Substitutions in a nanobody directed at an Actinomycetota amidohydrolase

The target is an amidohydrolase from Actinomycetota: MAGIHDVNVIDLVTHFPESGEYALIMIETRPWTDSPEQLFQLREKINNYAMFAMDEGMIRAYPQAAGKPLCIRLDCPNPPSTQVAGLIEHARQYLADYKIRFVVNVLG

The starting nanobody, numbered sequentially along its chain, is: QLQLVESGGGLVQAGGSMRLSCAASGSISNYIMGWHRQAPGKQRELVAAIGGGATTYDDSVKGRFTISRDNTKNTVYLQMNSLKVEDTAVYYCARRGPLDRGDDYWGQGTQVTVSS

Every structure and effect described here comes from computational prediction rather than measurement.

The first candidate, Thr56→Asn in CDR2, leaves predicted affinity about level with the start. Asparagine keeps threonine's contact with target Tyr98, adds a hydrogen bond to its backbone and reaches target Lys99. Binder Ala54, however, loses its backbone hydrogen bond to target Met54, which may cancel the benefit. Threonine is retained.

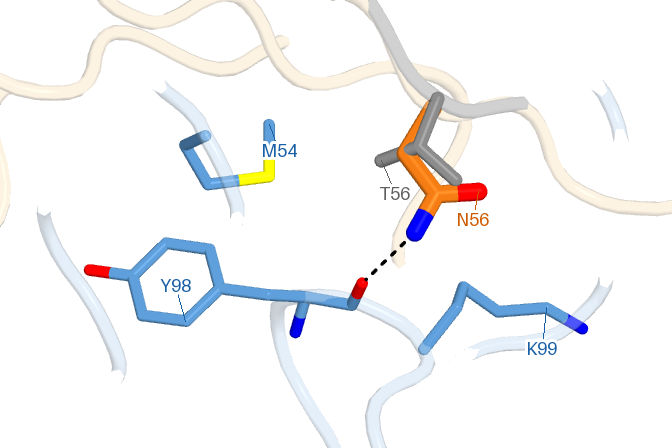
Thr56→Asn near target Met54, Tyr98 and Lys99, with the old binder laid onto the new pose (old side chain gray, new orange, target residues blue). Each close-up shows one of several predicted models, with close polar atoms joined by dashes; the discussion ignores those that don't recur across predictions.

Thr55→Trp + Gly97→Tyr comes out far behind the start, and the model cannot place the binder reliably. Binder Thr55 only grazes target Met54, while the backbone of Gly97 in CDR3 hydrogen-bonds to target Tyr94. One or both sites may lack room for an aromatic ring.

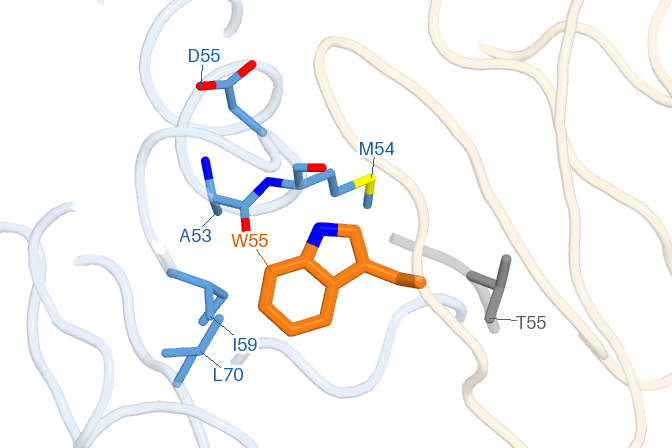
Thr55→Trp among target Ala53, Met54, Asp55, Ile59 and Leu70.

Ala49→Ile in CDR2 is predicted to be tolerated, with no real gain. The larger side chain still meets target Tyr98 and extends to target Met54, but binder Thr56 loses its own contact with that tyrosine. This looks like an even trade, and the starting design stays.

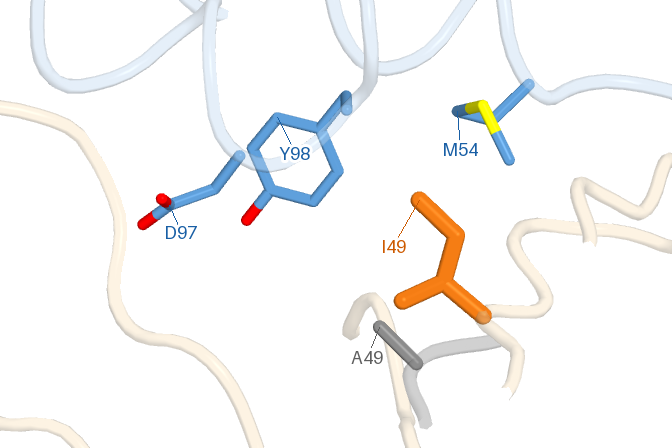
Ala49→Ile beside target Met54, Asp97 and Tyr98.

With Gly52→Arg in CDR2, predicted affinity increases greatly. Glycine offers only a backbone hydrogen bond to target Met54. Arginine keeps it, adds another to target Glu56, lies against target Met51 and forms a salt bridge with target Asp55. A long, positively charged side chain seems well suited to a spot where a nonpolar residue adjoins an acidic one. This becomes the best design so far.

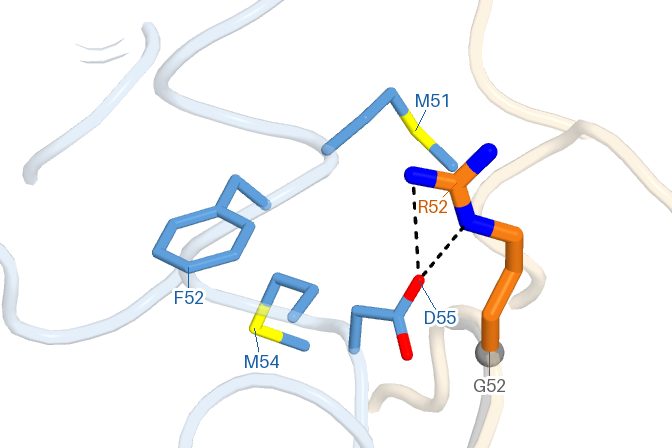
Gly52→Arg with target Met51, Phe52, Met54 and Asp55.

On that background, Pro98→Ala in CDR3 brings a predicted loss and is set aside. Either residue merely brushes target Asn47 and Tyr94, so direct contacts do not explain it. Binder Asp100 and Arg101 no longer rest against target Arg43, suggesting that the rigid proline helps shape the loop.

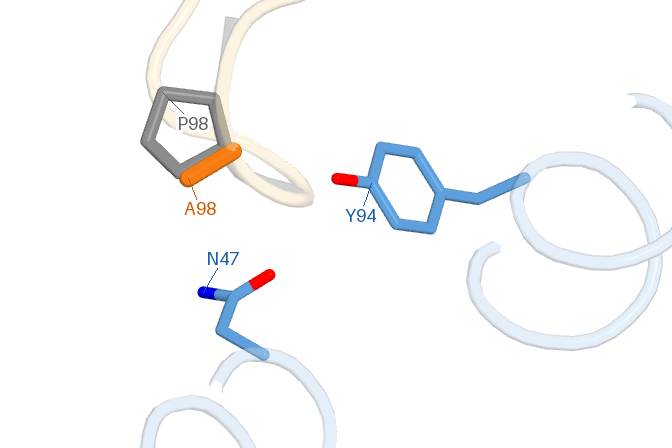
Pro98→Ala near target Asn47 and Tyr94.

For Gly97→Val + Arg101→Trp, both in CDR3, the predicted effect is negative. Valine lacks glycine's backbone hydrogen bond to target Tyr94. Tryptophan stays against target Arg43 and removes a like-charge pairing there, but forfeits the salt bridge to target Glu44. Either lost polar interaction could be responsible.

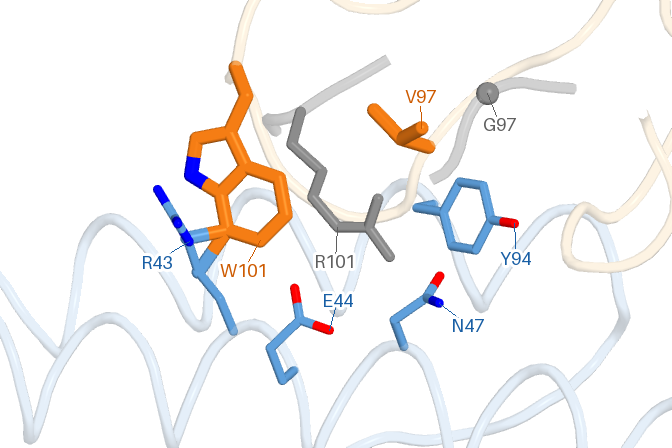
Gly97→Val + Arg101→Trp with target Arg43, Glu44, Asn47 and Tyr94.

Ile50→Thr + Gly97→Ala comes out behind in the prediction. Position 50 in CDR2 remains at the fringe of target Met54, and alanine preserves the backbone bond to target Tyr94. Binder Arg101 packs less closely with target Glu44, but the contacts offer no clear cause.

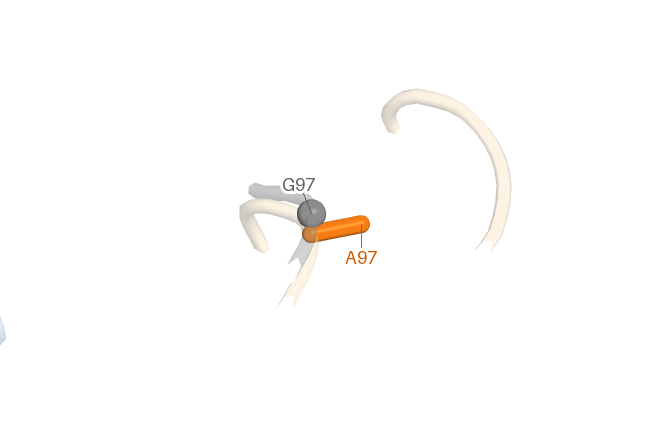
Gly97→Ala, with no target residue close enough to be drawn.

Gly53→Tyr + Asp100→Asn is predicted to be severely damaging and yields no dependable model of the complex. Beforehand, Gly53 in CDR2 hardly meets the target, whereas Asp100 in CDR3 lies against target Arg43 and hydrogen-bonds to target His90. Lost backbone freedom at the first site or lost charge at the second could be the reason.

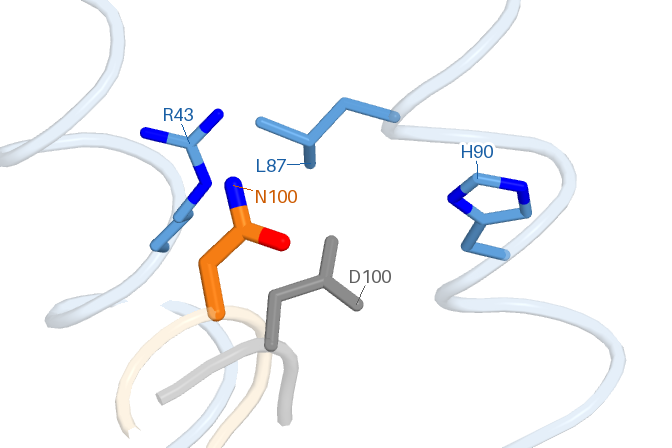
Asp100→Asn beside target Arg43, Leu87 and His90.

Predicted affinity decreases sharply with Ile32→Leu + Arg52→Tyr. In CDR1, leucine exchanges contact with target Met51 for target Tyr94. Tyrosine at 52 still covers target Met51 and Asp55, but loses the salt bridge and the backbone bond to target Glu56. This fits a role for arginine's charge, although the leucine may also contribute.

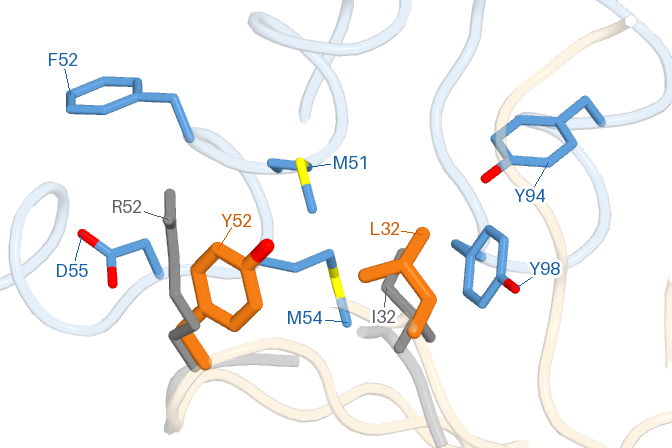
Ile32→Leu + Arg52→Tyr with target Met51, Met54, Asp55, Tyr94 and Tyr98.

The CDR3 pair Arg96→Gly + Leu99→Phe gives a large predicted loss. Glycine removes the salt bridge to target Asp97. Leucine sits among target Ile46, Leu87, His90, Ala91 and Tyr94, whereas phenylalanine lies against target Arg43, and its backbone hydrogen bond moves from target Asn47 to His90. The ring may be too large for this mostly nonpolar pocket.

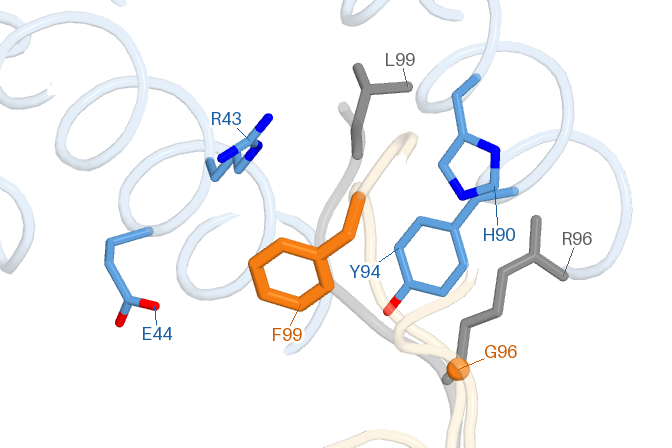
Arg96→Gly + Leu99→Phe near target Arg43, Glu44, His90 and Tyr94, with the old binder laid onto the new pose.

Arg52→Lys falls behind the best design so far in the prediction. Lysine retains the backbone bonds and the packing against target Met51 and Asp55, but makes no salt bridge. Positive charge alone thus appears insufficient, and arginine's longer reach and broad guanidinium group probably matter.

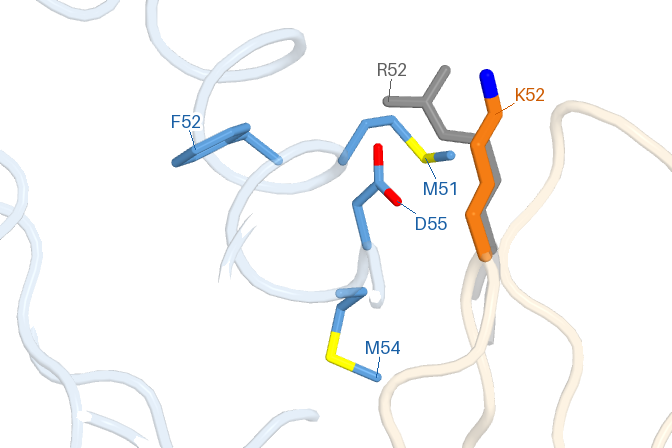
Arg52→Lys with target Met51, Phe52, Met54 and Asp55.

Leu99→Val in CDR3 produces a predicted gain. Valine gives up leucine's contacts with target Leu87 and His90, keeps Ile46, Ala91 and Tyr94, and now rests against target Asn47 as well as bonding to it. Nearby, binder Asp100 gains a salt bridge to target Arg43, and binder Arg96 a hydrogen bond to target Tyr98. The smaller side chain may let the loop settle more favorably, and it is carried forward.

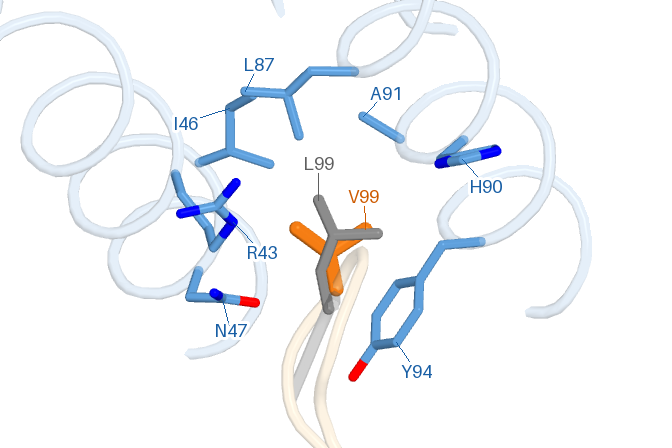
Leu99→Val among target Ile46, Asn47, Leu87, His90, Ala91 and Tyr94.

Added to this design, Ala54→Leu + Thr56→Val in CDR2 is predicted to be advantageous. Leucine preserves the backbone bond to target Met54 and extends the packing to target Glu56 and Ile59. Valine keeps threonine's contacts with target Tyr98 and Lys99 and adds Met54. Greater nonpolar coverage is a plausible cause, though neither substitution can be credited alone. Both enter the best design so far.

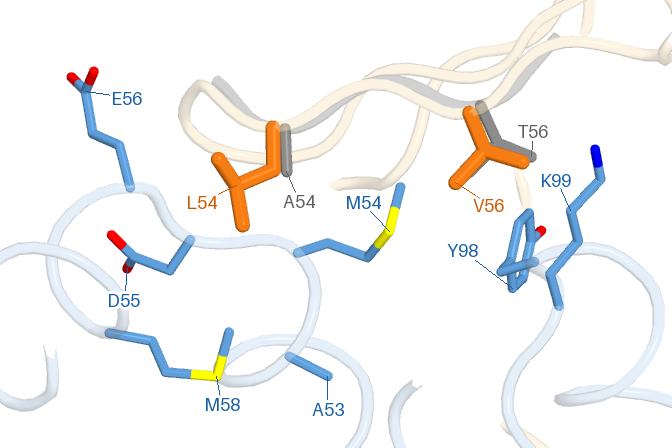
Ala54→Leu + Thr56→Val with target Met54, Asp55, Glu56, Tyr98 and Lys99.

Gly53→Met in CDR2 has a strongly negative predicted effect. Methionine makes fuller contact with target Glu56 than glycine does, but the neighboring binder Arg52 loses its backbone bonds to target Met54 and Glu56. Glycine probably permits the loop conformation that those bonds require.

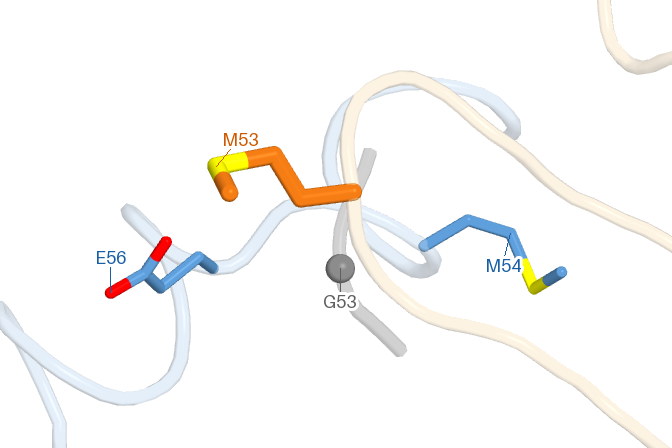
Gly53→Met beside target Met54 and Glu56.

Gly51→Tyr + Arg52→Tyr comes out far behind, with no reliable binding arrangement predicted. The pair removes the arginine that bridges to target Asp55 and places a ring where glycine only skims target Met54. Crowding within CDR2 may compound the loss of charge.

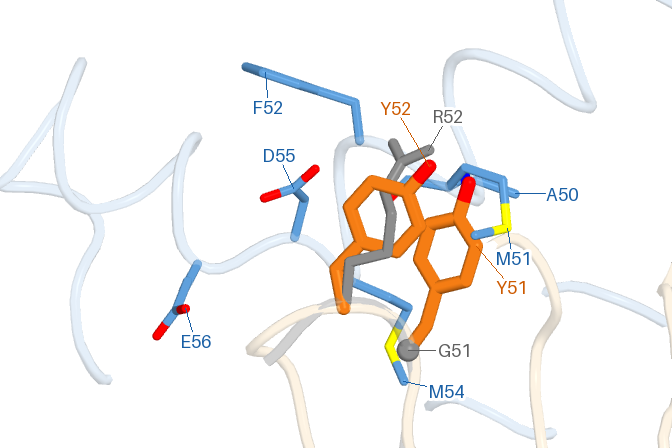
Gly51→Tyr + Arg52→Tyr laid onto the earlier design's pose, near target Met51, Met54, Asp55 and Glu56.

With Asn30→Tyr + Gly97→Ala, predicted affinity decreases steeply. Position 30 in CDR1 makes only marginal contact with target Met51 in either form, and position 97 keeps its backbone bond to target Tyr94. The contacts leave this result unexplained.

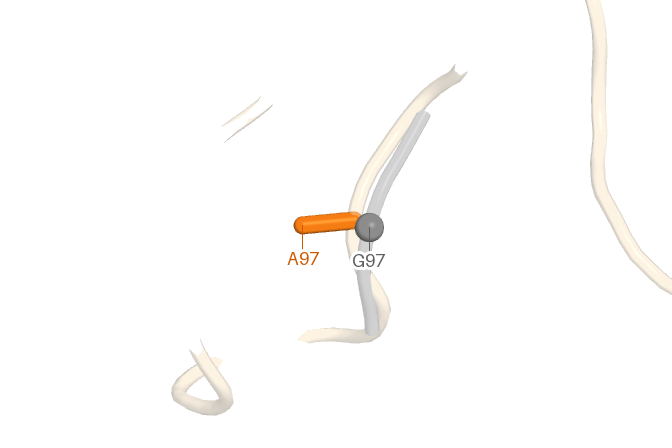
Gly97→Ala, shown without target residues because none lies near enough.

Arg96→Tyr in CDR3 causes a large predicted loss and leaves the binder's placement uncertain. Arginine lies along target Tyr94, hydrogen-bonds to target Tyr98 and forms a salt bridge with target Asp97. A rigid, neutral ring is unlikely to reproduce that combination.

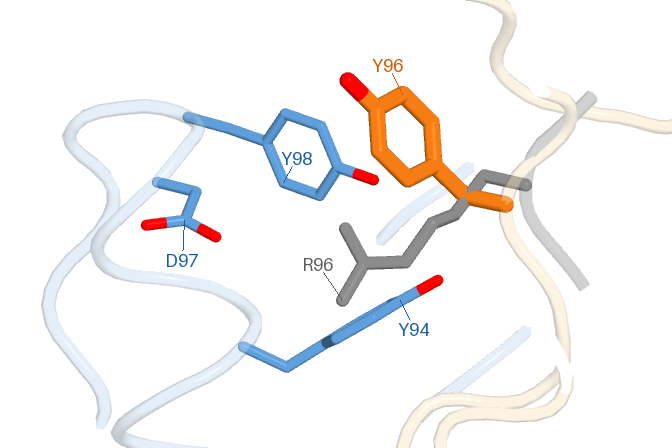
Arg96→Tyr with target Tyr94, Asp97 and Tyr98.

The best design overall carries Gly52→Arg + Ala54→Leu + Thr56→Val + Leu99→Val and comes out far ahead of the start, with a confidently predicted interface: QLQLVESGGGLVQAGGSMRLSCAASGSISNYIMGWHRQAPGKQRELVAAIGRGLTVYDDSVKGRFTISRDNTKNTVYLQMNSLKVEDTAVYYCARRGPVDRGDDYWGQGTQVTVSS

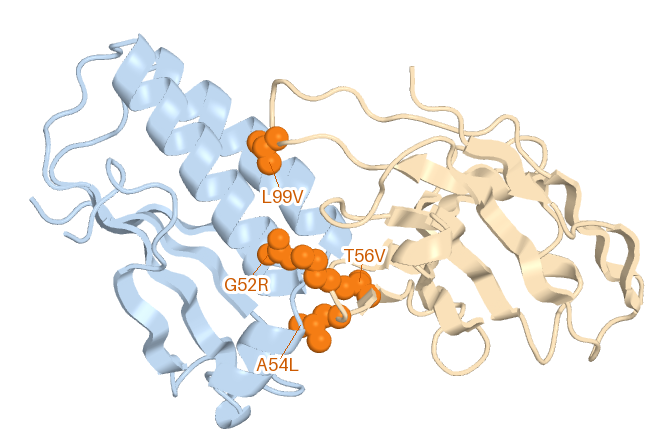
The whole final complex, with the target pale blue, the binder pale orange and the side chains that differ from the start as orange spheres.

The predictions favor a binder that covers the nonpolar surface of the target's helices and pairs with the charges around it. In CDR2, this means arginine at 52 for target Asp55, backbone hydrogen bonds to target Met54 and Glu56, and the aliphatic pair Leu54 and Val56 around target Met54. In CDR3, it means arginine at 96 for target Asp97 and a compact nonpolar residue such as valine at 99, against target Ala91 and Tyr94. Binder Asp100 and Arg101 complement target Arg43 and Glu44, although neither is varied alone.

The predictions disfavor replacing binder Arg52, even with lysine, or giving up Arg96. They also favor keeping binder Gly53 and Pro98, which touch little but may hold the loops in shape. Every candidate that replaces binder Gly97 or introduces an aromatic ring comes out behind, so both changes are best avoided, with the caveat that nearly all of this evidence comes from paired substitutions.